Target, the UPF0125 protein GT360_06460 from Vibrio astriarenae: MRASVIYANQKDQLWLDVDVTSPATLLTAITASNIVRLFPEIDLETQKVGVFGKIKPLDSELVEGDRVEIYRPITFEDTELS
Starting binder, a 79-residue minibinder: MRLVEVVVRDVDDPDRYFLALLRIDGKKIRIISMRPSSKDGEPVKISNPNGLYRIRNGRLIDPNGKVYELLGILMEFEQ

The site on the target combined the strand around Arg67 to Arg72, the loop running on from Pro73 to Ser82, and two smaller patches, Lys48 to Ile55 and Ala8 to Gln13. It offered greasy surface (Ile55, Tyr71, Ile74, Phe76) among charged residues of both signs. In the starting binder, the backbones of Ile55 and Ile73 paired with the target's Thr79 and Arg72. Val4, Val6, Ile24 and Leu70 gathered around the target's Phe76, and the binder's Glu76 formed a salt bridge with the target's Arg72. Structures and outcomes alike were computed by a structure prediction model, not measured, so whether any of these designs really binds is unknown.

The first variant carried D15W, in a binder loop. The short version for D15W: likely worse binding. Asp15 had no steady contact with the target, and neither did Trp15. The contacts therefore did not explain the predicted loss. The starting binder remained the current lead.

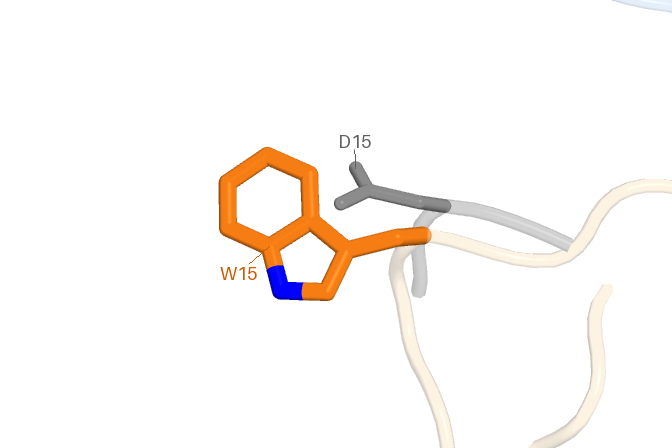
Close-up of D15W, with the old side chain in gray and the new one in orange; no target residue is close enough to be drawn. Throughout, dashed lines are the polar contacts of just the one model drawn; the text counts only contacts that most of the models share.

The next variant carried S37I, in the loop facing the target's Gly53 and Lys54. The predicted outcome of S37I for engagement of the target was a loss, and a large one. Ser37 had rested against both residues; with Ile37 the model could not place the binder confidently, so there were no new contacts to read. One possible reason is that the bulkier, greasy side chain did not fit there. The mutation was dropped.

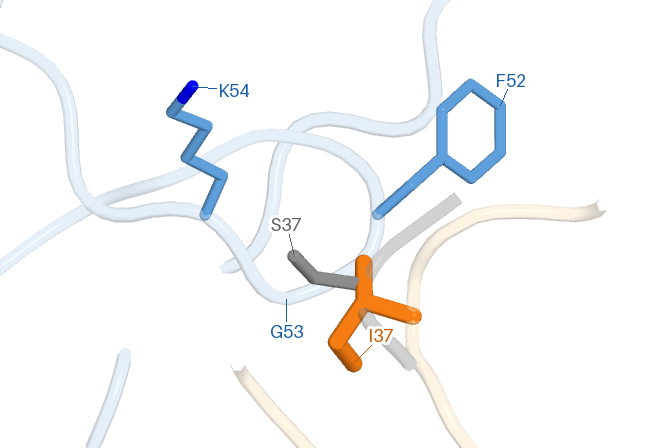
Close-up of S37I, with Phe52, Gly53 and Lys54 of the target drawn.

L71F changed a residue on the binder's last strand. For the L71F variant, we'd expect binding to be weaker than the current lead's. Leu71 had touched the target's Ile55, and Phe71 still did, while the binder's Val7 gained a contact with that same Ile55. The larger ring brought no new target residue within its own reach, which may be why it did not help. Leu71 was kept.

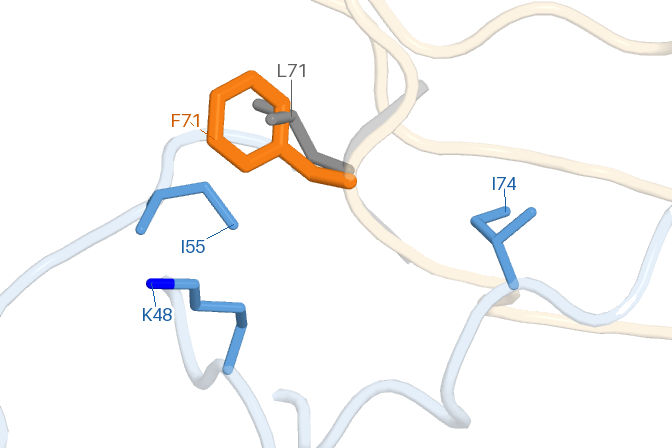
Close-up of L71F, with Lys48, Ile55 and Ile74 of the target drawn.

S37A returned to the loop beside Gly53 and Lys54. S37A was predicted to strengthen binding to the target. Ala37 kept both of the serine's contacts. Nearby, the binder's Ser38 gained a backbone-to-backbone hydrogen bond with the target's Phe52, Val7 reached Ile55, and Leu71 reached Lys48. A plausible reading is that a small side chain let the loop settle closer. S37A was carried forward as the current lead.

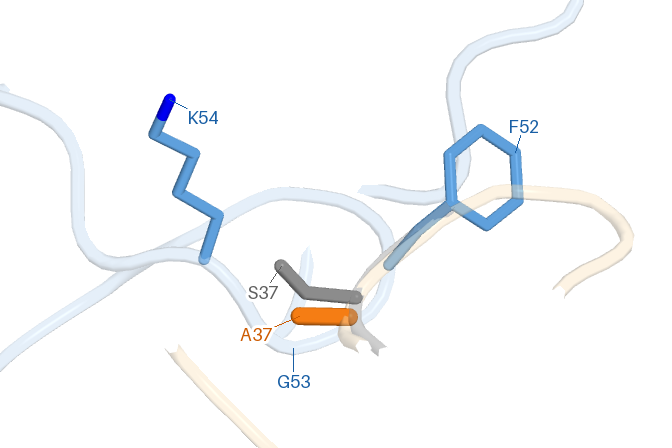
Close-up of S37A, with Phe52, Gly53 and Lys54 of the target drawn.

I55V trimmed a residue on the binder's fourth strand, beside the target's Phe76 and Thr79. Relative to the current lead, I55V was predicted to make the binder an equivalent binder of the target. Val55 kept the backbone hydrogen bonding with Thr79 and the contact with Phe76, and added one with Asp78. Valine is branched close to the backbone, as isoleucine is, which probably made the swap a mild one. With no predicted gain, Ile55 stayed.

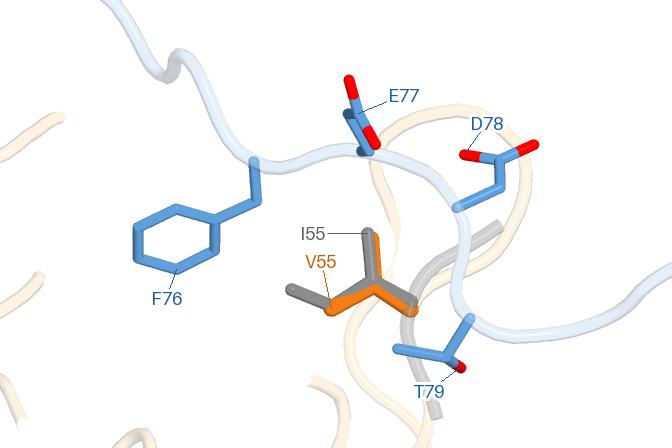
Close-up of I55V, with Phe76, Glu77, Asp78 and Thr79 of the target drawn.

A37R placed a long, charged side chain in the loop where Ala37 sat. Flag on A37R: possible affinity loss, and a large one. Ala37 had lain against Gly53 and Lys54; with Arg37 no confident placement of the binder came back. Arginine is bulky and carries the same positive charge as the neighbouring Lys54, so crowding or repulsion could have contributed. Ala37 was retained.

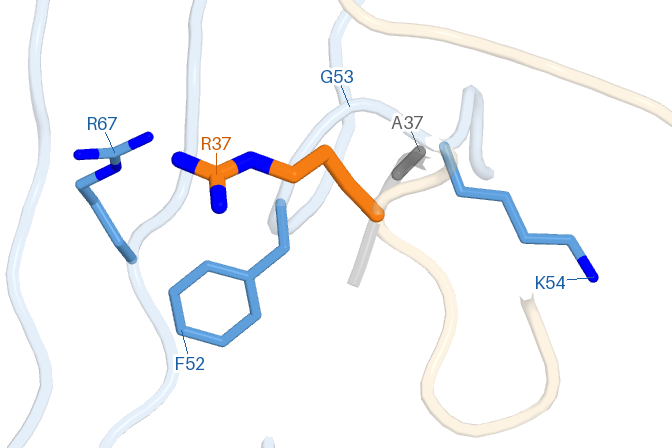
Close-up of A37R, with Phe52, Gly53, Lys54 and Arg67 of the target drawn.

V7D changed a residue on the binder's first strand, facing Gly53, Ile55 and Tyr71. The short version for V7D: likely worse binding. Asp7 still met Gly53 and Tyr71 but lost Ile55, and Leu71 of the binder lost Lys48. A negative charge is a poor partner for a greasy side chain such as Ile55, which is the likeliest reason. The mutation was not kept.

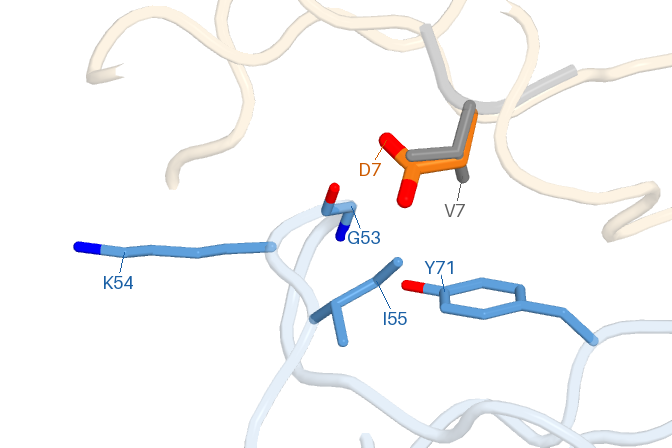
Close-up of V7D, with Gly53, Lys54, Ile55 and Tyr71 of the target drawn.

L71F was then repeated, this time with Ala37 in place. The predicted outcome of L71F for engagement of the target was a loss, as it had been in the starting binder. Leu71 now touched both Lys48 and Ile55, and Phe71 held on to Ile55 alone. Losing the Lys48 contact may have mattered, although the earlier variant fared worse with no such contact to lose. Leu71 stayed.

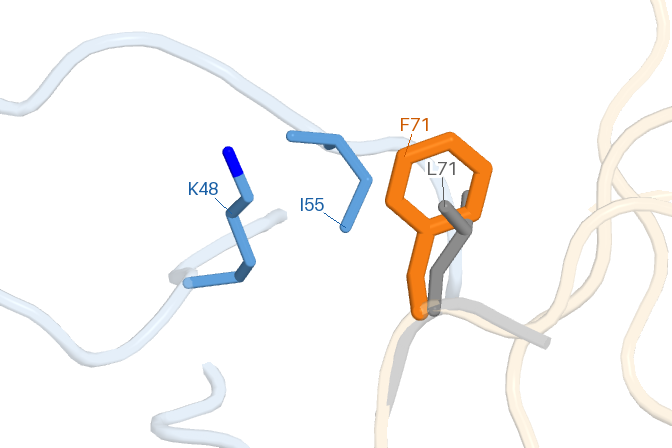
Close-up of L71F in the binder carrying Ala37, with Lys48 and Ile55 of the target drawn.

K39W altered the loop residue lying against the target's Phe52. For the K39W variant, we'd expect binding to be far weaker than the current lead's. Trp39 still touched Phe52, but the neighbouring Ser38 lost its backbone hydrogen bond with that residue, and Leu71 lost Lys48. The large ring system may have disturbed the loop, making a stacking partner for Phe52 a bad trade. Lys39 was kept.

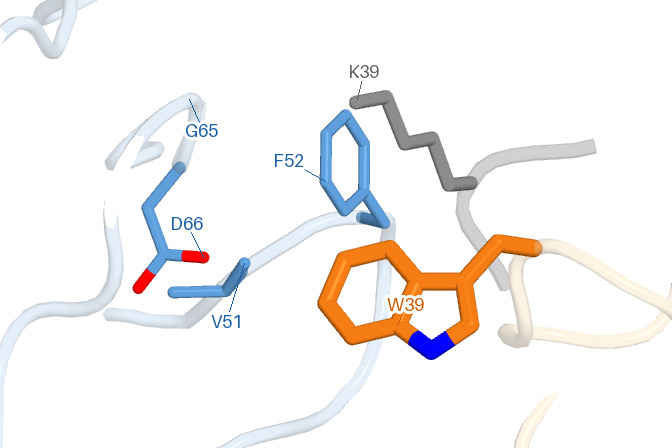
Close-up of K39W, with Val51, Phe52, Gly65 and Asp66 of the target drawn.

I55M went back to the fourth strand. I55M was predicted to weaken binding to the target. Met55 kept the contact with Phe76 and all the backbone hydrogen bonding with Thr79, so the listed contacts did not explain the drop. Methionine is more flexible than isoleucine and lacks its branch near the backbone, which could have made it less suited to a strand. Ile55 remained.

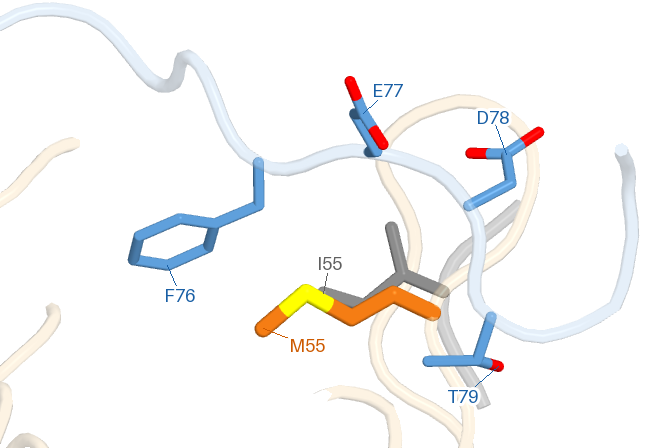
Close-up of I55M, with Phe76, Glu77, Asp78 and Thr79 of the target drawn.

I55Y tested an aromatic residue at the same position. Relative to the current lead, I55Y was predicted to make the binder an equivalent binder of the target. Tyr55 kept Phe76 and the backbone bonding with Thr79, and it also reached Ile74 and Glu77. Elsewhere, Ile73 of the binder gave up Phe76 for Arg72. Aromatic residues generally suit strands, but the added contacts brought no predicted advantage. Ile55 stayed.

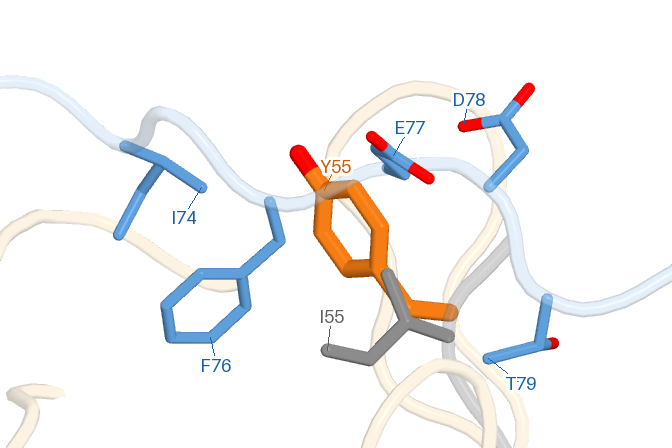
Close-up of I55Y, with Ile74, Phe76, Glu77, Asp78 and Thr79 of the target drawn.

A37P and K39P were made together, on either side of Ser38. Flag on A37P with K39P: possible affinity loss, again a large one. Pro37 still touched Gly53 and Lys54, and Pro39 still touched Phe52, yet Ser38's backbone hydrogen bond with Phe52 disappeared. Proline stiffens the backbone, which may have cost the loop the shape that bond needed. The pair could not show which proline did more harm, and neither was kept.

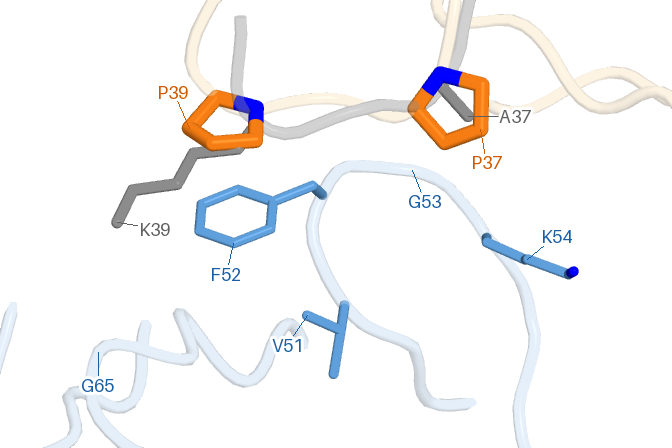
Close-up of A37P and K39P, with Val51, Phe52, Gly53, Lys54 and Gly65 of the target drawn.

R54G and R56K were also made together, on the fourth strand near the target's acidic Asp78 and Glu80. The short version for R54G with R56K: likely better binding. Arg56 gave up a salt bridge with Glu80, and Lys56 came only marginally near Asp78. Gly54, like Arg54, made only faint contact. In return, the binder's Lys27 formed a backbone-to-backbone hydrogen bond with Glu80, which may have offset the lost salt bridge. The credit could not be divided between the two mutations. Both were carried forward into the new current lead.

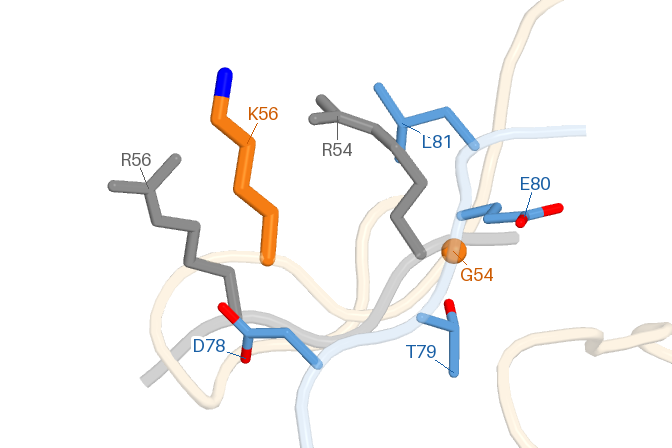
Close-up of R54G and R56K, with Asp78, Thr79, Glu80 and Leu81 of the target drawn.

I73V shortened a residue on the last strand, beside the target's Arg72 and Phe76. The predicted outcome of I73V for engagement of the target was a large loss. Val73 kept its backbone pairing with Arg72 and its contacts with both residues; the one listed loss was Ser38's backbone bond with Phe52, some distance along the binder. Slightly less greasy bulk against Phe76 may have counted, but it hardly accounts for so large a drop. Ile73 stayed.

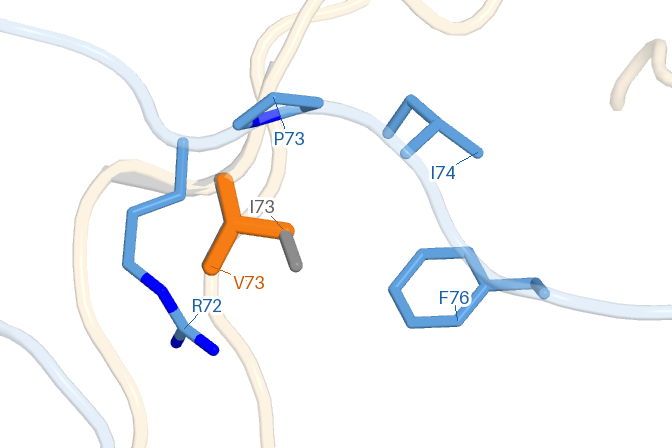
Close-up of I73V, with Arg72, Pro73, Ile74 and Phe76 of the target drawn.

I55L was tried in the new lead. For the I55L variant, we'd expect binding to be far weaker than the current lead's. Leu55 kept Phe76 and the backbone bonding with Thr79, but its side chain lost Asp78 and Thr79. Backbone hydrogen bonds from Lys27 to Glu80 and from Ile29 to Ser82 were lost as well. Leucine is as greasy as isoleucine but branches farther from the backbone, so shape was the likelier problem. Ile55 was kept.

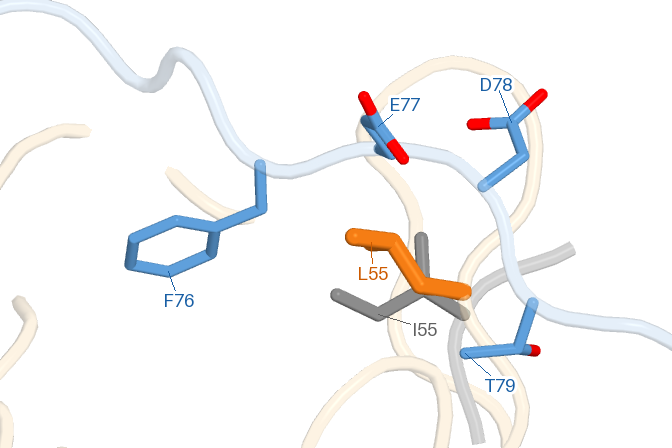
Close-up of I55L, with Phe76, Glu77, Asp78 and Thr79 of the target drawn.

L71E put an acidic side chain on the last strand, between the target's Lys48 and Ile55. L71E was predicted to strengthen binding to the target. Leu71 had merely touched Lys48; Glu71 formed a salt bridge with it and still lay against Ile55. Ala37 also regained its contact with Lys54. Pairing opposite charges was the probable reason for the gain. L71E was carried forward.

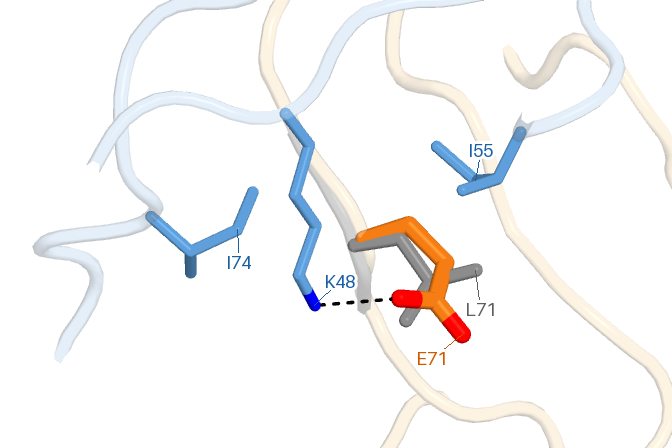
Close-up of L71E, with Lys48, Ile55 and Ile74 of the target drawn.

That variant was the best overall, combining S37A, R54G, R56K and L71E, and its predicted binding was far better than the starting binder's.

Best design: MRLVEVVVRDVDDPDRYFLALLRIDGKKIRIISMRPASKDGEPVKISNPNGLYGIKNGRLIDPNGKVYELEGILMEFEQ

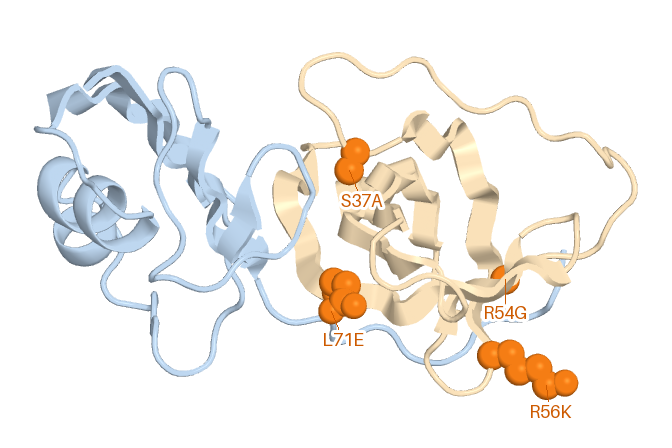
The whole final complex, with the target in pale blue, the binder in pale orange, and the side chains that differ from the start as orange spheres.

Taken together, the predictions favored a binder that kept its two strand pairings, Ile55 with the target's Thr79 and Ile73 with Arg72, and covered Phe76 with greasy side chains. Position 55 favored isoleucine, with valine and tyrosine about as good; methionine and leucine did worse even though the backbone bonds survived. Position 73 favored isoleucine over even the slightly smaller valine, for reasons the contacts left largely open. Position 7 wanted a greasy residue against Ile55 and Tyr71, not an acid.

The loop from 37 to 39 carried the contacts with Phe52, Gly53 and Lys54. Position 37 favored alanine over serine, and isoleucine and arginine there were both heavily penalized. Lysine at 39 was far better than tryptophan, and prolines at 37 and 39 together were best avoided. Position 71, within reach of Lys48, favored glutamate over leucine, and phenylalanine did worse in both binders tried. Glycine at 54 with lysine at 56 was favored as a pair, with their separate shares unknown. Tryptophan at 15, away from the target, was predicted to hurt without a visible cause.